Sequence variants of a minibinder against a Rhodobacterales DUF995 protein

The target is a DUF995 domain-containing protein from Rhodobacterales.

Target sequence: MTLFRTVLTGLTFLLANIAAAETPLSGDAFDAYTRGKTLTFSADGAPYGMEEYLPGQRVRWSFLDGKCQQGVWYESADRICFEYEGNPDPQCWRFYEGSNGLRAEFADRLGADILYETRSTDEELLCYGPDVGV

Starting binder sequence: MTPLELAIRIVEQLIEIVMPEIQKIRAKLYELPDLHEKIEKAKADDPDNEAYKAIAAIISALKYHYHQEADGLDIIMQELLRLYKELKKQQ

All structures and binding outcomes here are predictions from a modelled interface, not measurements.

1. Q: Compare the binder variant R82L with the template, meaning the best design so far (here the starting binder): which is predicted to bind more tightly? A: The template is. The replacement trades a positive charge on helix 2 for a hydrophobic side chain. Neither design takes up a reliable position on the target, so no contact explains the decline. R82 stays.

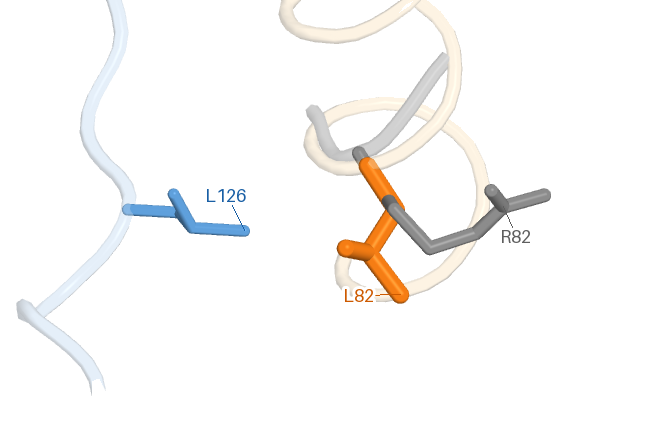
R82L is shown with the old side chain in gray, the new one in orange and target L126 in blue. Here and below, any dashes link polar atoms that lie close in one sampled model; only those that persist from model to model count as bonds in the text.

2. Q: K63Y would impair recognition of the target. True? A: True, recognition is predicted to be impaired. A flexible, positive lysine on helix 2 becomes a bulky, neutral aromatic. The charge may matter, but with the binder's placement uncertain before and after, the loss cannot be traced to a target partner.

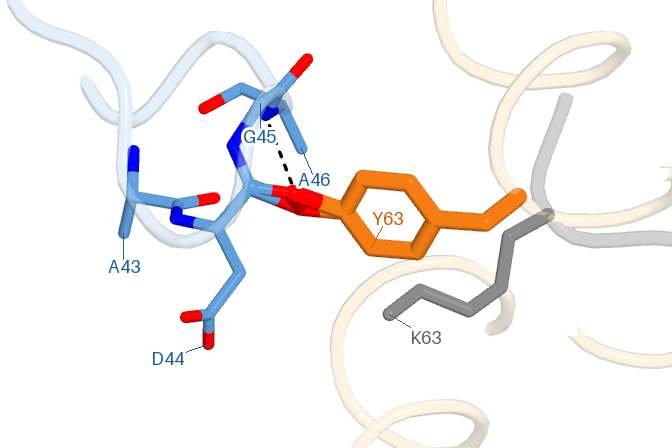
K63Y is shown with target A43, D44, G45 and A46, the old binder overlaid on the new pose.

3. Q: Does Q23D raise, lower or preserve binding to the target? A: It lowers predicted binding. This helix 1 side chain becomes shorter and negatively charged. Aspartate generally suits a helix less well than glutamine, which could contribute, though neither model is settled enough to reveal a cause at the interface.

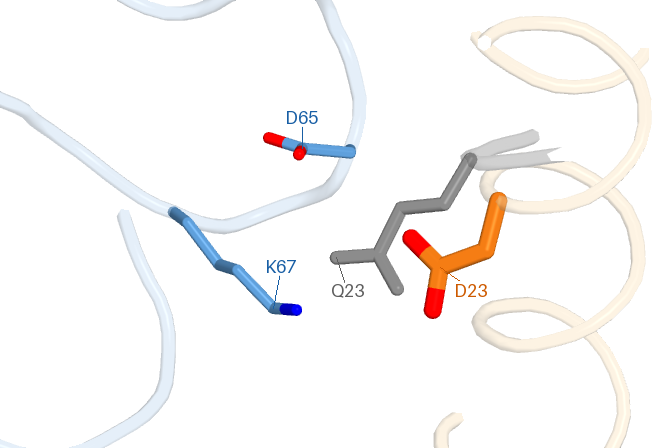
Q23D is shown with target D65 and K67.

4. Q: Is binding to the target diminished in the D34K variant? A: Yes, it is predicted to be diminished. The replacement reverses a charge on helix 1 and leaves the binder still without a well-defined docking position. There are no dependable contacts to account for the result.

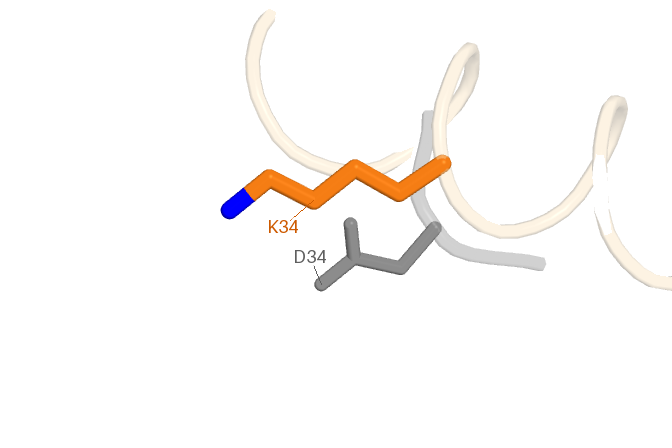
D34K is shown with the old binder overlaid on the new pose and no target residue near enough to draw.

5. Q: How would L81P change the interaction with the target? A: It is expected to weaken it. Proline lacks the backbone amide hydrogen that a helix uses for hydrogen bonding, so it may distort helix 2. This is an inference from general chemistry, since the docking remains uncertain.

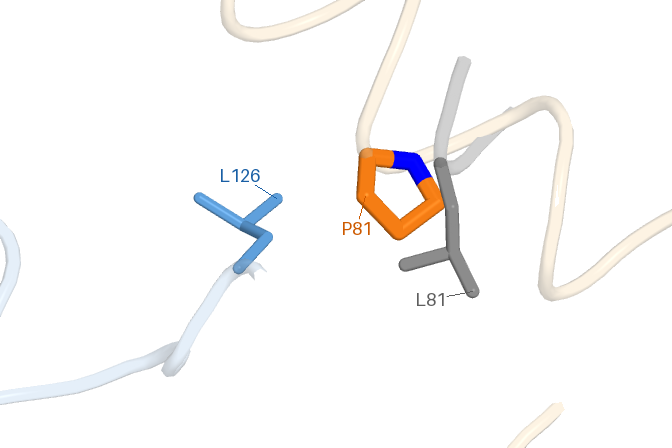
L81P is shown with target L126, the old binder overlaid on the new pose.

6. Q: Does L81W make the binder bind the target better? A: No, it is predicted to bind worse. Tryptophan keeps this helix 2 position hydrophobic but adds a large, rigid ring system. Shape may therefore matter as well as hydrophobicity, although neither design docks clearly enough to show this. The starting binder remains the template.

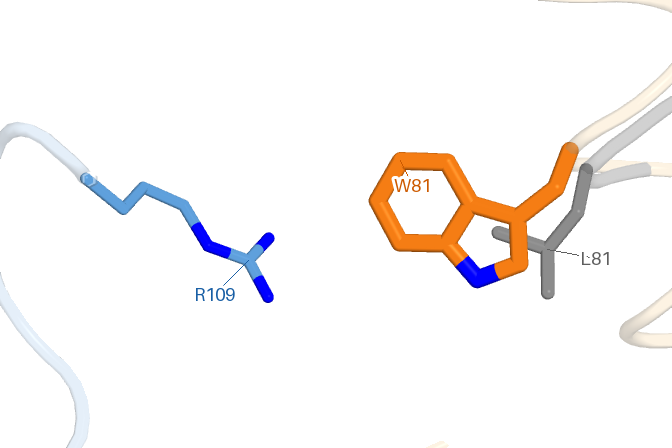
L81W is shown with target R109, the old binder overlaid on the new pose.

7. Q: Compare the P33N variant with the template: which binds the target more tightly? A: The P33N variant, by a large predicted margin. The binder now has a defined position on the target, yet N33 on helix 1 only grazes target R109, G111 and D113. Such light contact suggests that the benefit comes mostly from removing proline, which may let helix 1 take a regular shape and present its other side chains to the target. P33N is carried forward.

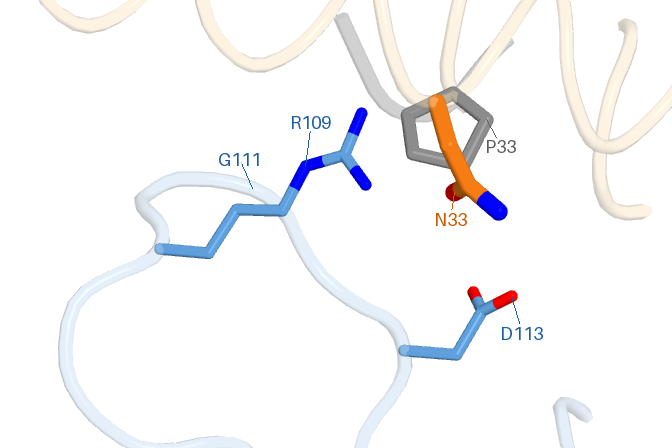
P33N is shown with target R109, G111 and D113.

8. Q: D74K would impair recognition of the target. True? A: Not true; recognition is predicted to improve greatly. On helix 2, D74 rests against target L64. K74 keeps that contact and adds hydrogen bonds to the backbone of P47 and Y48 in a target strand. Lysine has the reach and the donor group to engage backbone carbonyls, which aspartate lacks, and this probably helps. Meanwhile, binder R26 exchanges its hydrogen bonds to the backbone of target Y48 and F63 for a salt bridge with target D65. The template becomes P33N/D74K.

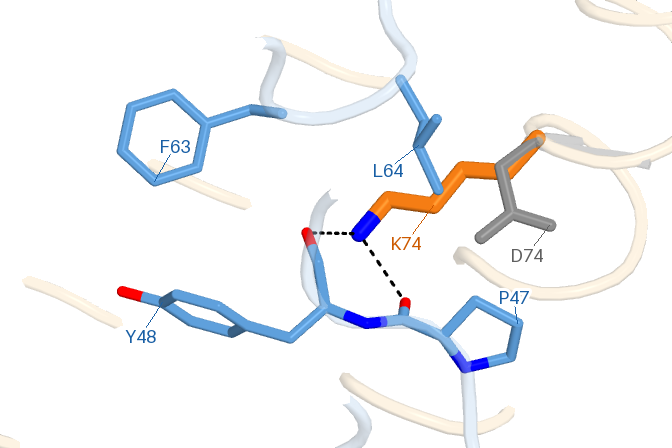
D74K is shown with target P47, Y48, F63 and L64.

9. Q: Does R26K raise, lower or preserve binding to the target? A: It roughly preserves predicted binding. Like arginine, lysine at this helix 1 position lies against target F63 and forms a salt bridge with target D65. Binder Q78 also picks up contact with target L64. Either long, positive side chain appears to serve, and without a clear gain the template keeps R26.

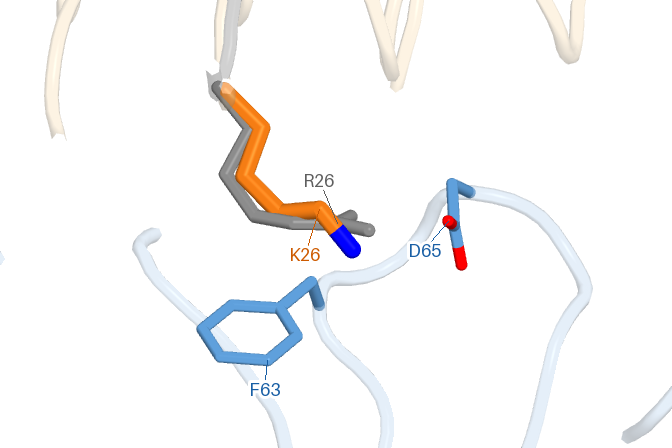
R26K is shown with target F63 and D65.

10. Q: Is binding to the target diminished in the K63N variant? A: Yes, modelled binding is diminished. K63 on helix 2 forms a hydrogen bond to the backbone of target G111 and a salt bridge with target D113, whereas N63 makes no lasting contact. Binder H36 also loses its hold on target G111, and binder E40 parts from target L110. Lysine's reach and charge seem to secure this target loop, a reading that also fits the earlier decline with neutral tyrosine. K63 stays.

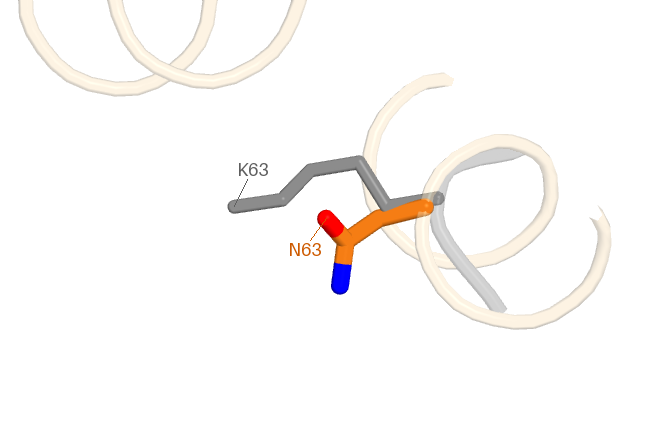
K63N is shown with the old binder overlaid on the new pose and no target residue within drawing range.

11. Q: How would Y84F change the interaction with the target? A: It is predicted to change it little. Both rings at this helix 2 position sit against target Y128, so the binder's tyrosine hydroxyl appears dispensable. Elsewhere, binder Q78 gains contact with target L64, while binder M19 loses contact with target Y128. The template keeps Y84.

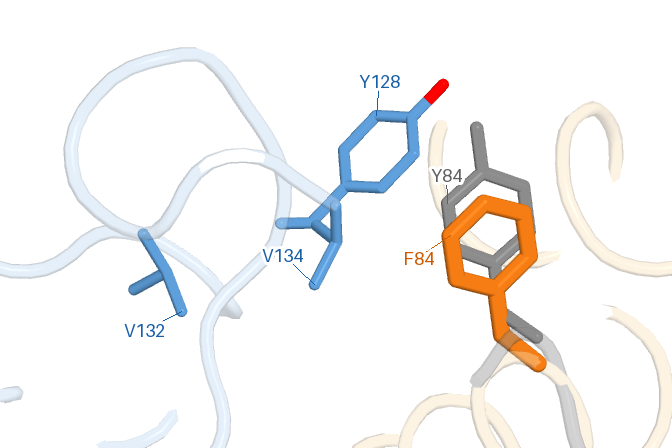
Y84F is shown with target Y128, V132 and V134.

12. Q: Does H36R make the binder bind the target better? A: No, predicted binding stays about the same. H36 on helix 1 lies against target G111 and hydrogen bonds to its backbone. Arginine keeps only the packing, and binder K63 loses its own hydrogen bond to that glycine. These bonds thus seem expendable here, which suggests that the salt bridge may be the more important part of K63's role. H36 is retained.

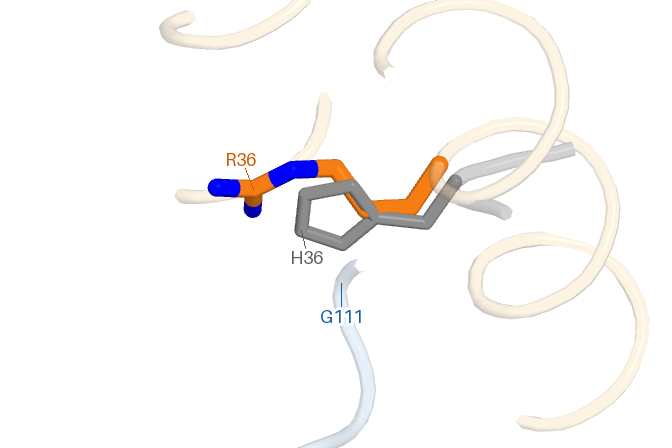
H36R is shown with target G111.

13. Q: Compare the D71G variant with the template: which binds the target more tightly? A: The D71G variant is predicted to. D71 on helix 2 presses against target A46, while glycine only brushes target A46 and P47. One helical turn away, binder H67 leaves target Y48, gaining a hydrogen bond to target D44 and packing against target D113. Binder Q78 also meets target L64. Removing bulk, or a negative charge near an acidic target loop, may let these neighbors settle well enough to outweigh glycine's usual cost in a helix. The template becomes P33N/D71G/D74K.

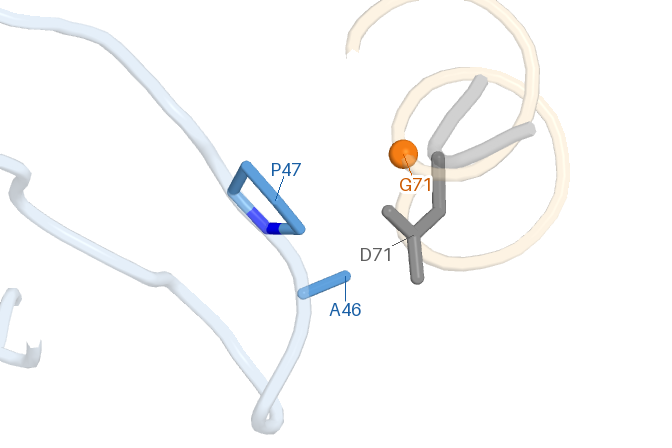
D71G is shown with target A46 and P47.

14. Q: E37S would impair recognition of the target. True? A: Not true; predicted recognition stays about steady. E37 on helix 1 lies along target R109 and L110, which the shorter serine hardly reaches. Binder R82 gains packing with target L126 but also comes near the like charge of target R119, and binder M19 loses contact with target D65. These shifts may offset one another, or the glutamate's packing may simply contribute little. E37 stays.

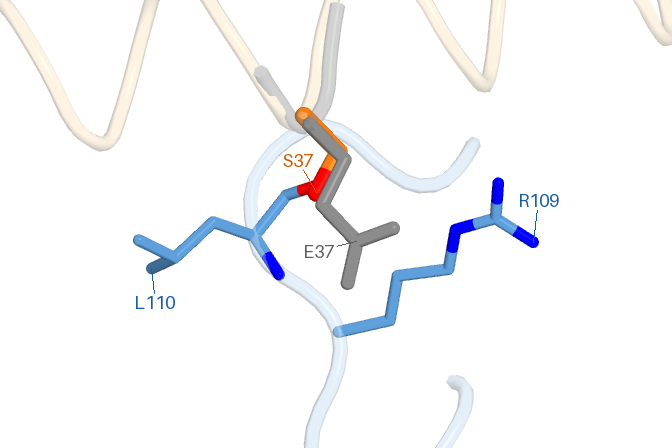
E37S is shown with target R109 and L110.

15. Q: Does L81V raise, lower or preserve binding to the target? A: It approximately preserves computed binding. L81 on helix 2 nestles against target L126 and Y128, and valine against L126 and C127. Binder K85 trades its salt bridge with target E124 for a hydrogen bond to the backbone of target C127, and binder E16 loses its hydrogen bond to target Y128. Binder D34 gains a salt bridge with target R109, and binder R82 meets target L126. A modest aliphatic side chain seems sufficient here. Proline and tryptophan both fare worse, although those comparisons use the starting binder. The template keeps L81.

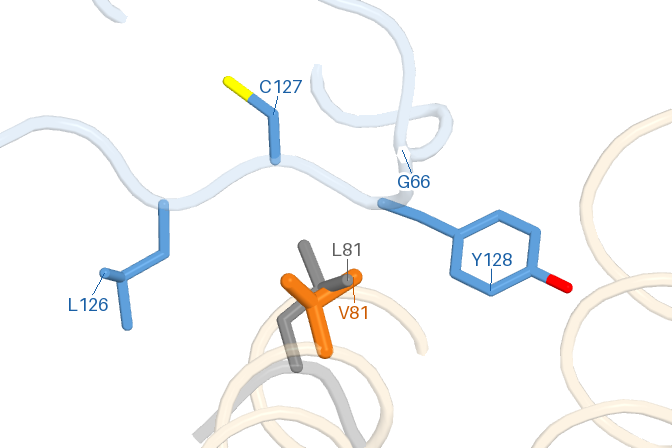
L81V is shown with target G66, L126, C127 and Y128.

16. Q: Is binding to the target diminished in the M19R variant? A: No, it is predicted to be about the same. M19 on helix 1 contacts target D65, K67 and Y128. Arginine still packs against the first two and adds hydrogen bonds to the backbone of target D65 and Y128. Binder E12 gains contact with target Y128, while binder E16 loses its hydrogen bond to it. The new interactions may merely compensate for those lost, and M19 stays.

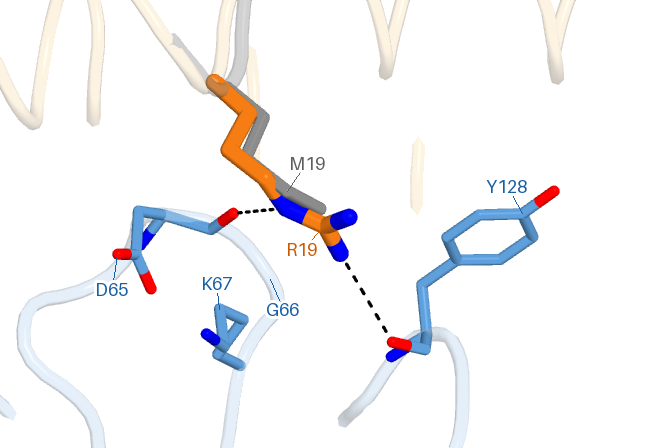
M19R is shown with target D65, G66, K67 and Y128.

The best design overall is P33N/D71G/D74K, which has a confidently modelled interface and is predicted to bind far better than the starting binder.

Final binder sequence: MTPLELAIRIVEQLIEIVMPEIQKIRAKLYELNDLHEKIEKAKADDPDNEAYKAIAAIISALKYHYHQEAGGLKIIMQELLRLYKELKKQQ

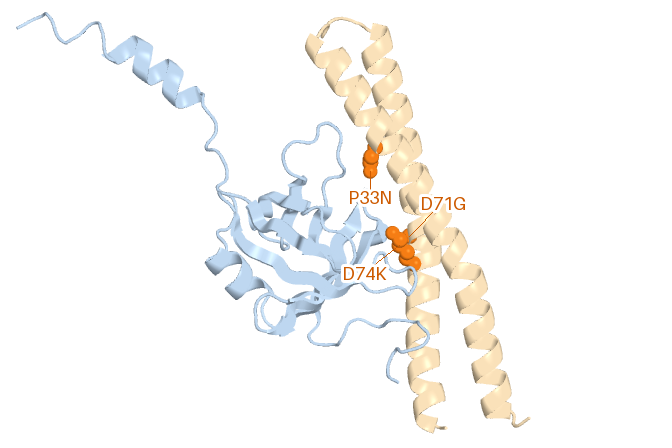
The whole final complex is shown with the target in pale blue, the binder in pale orange and the side chains that differ from the start as orange spheres.

Against this target, the predictions favor two uninterrupted helices that offer long, positive side chains to acidic loops and exposed backbone. Binder K74 bonds to the backbone of target P47 and Y48, binder K63 pairs with target D113, and arginine or lysine at binder position 26 pairs with target D65. They also favor glycine over aspartate at binder position 71, facing target A46 and P47, with nearby binder H67 engaging target D44 and D113.

The surrounding contacts look more tolerant. Near target L126 to Y128, the models accept leucine or valine at binder position 81, tyrosine or phenylalanine at 84, and methionine or arginine at 19. Beside target R109 to G111, they accept histidine or arginine at binder position 36 and glutamate or serine at 37.

The predictions most strongly disfavor proline at binder position 33 and aspartate at 74, and they also argue against replacing K63 with asparagine or tyrosine. Q23D, D34K, L81P, L81W and R82L each lower predicted binding too, but only an uncertainly docked binder supports those cautions, so they say less about the final interface.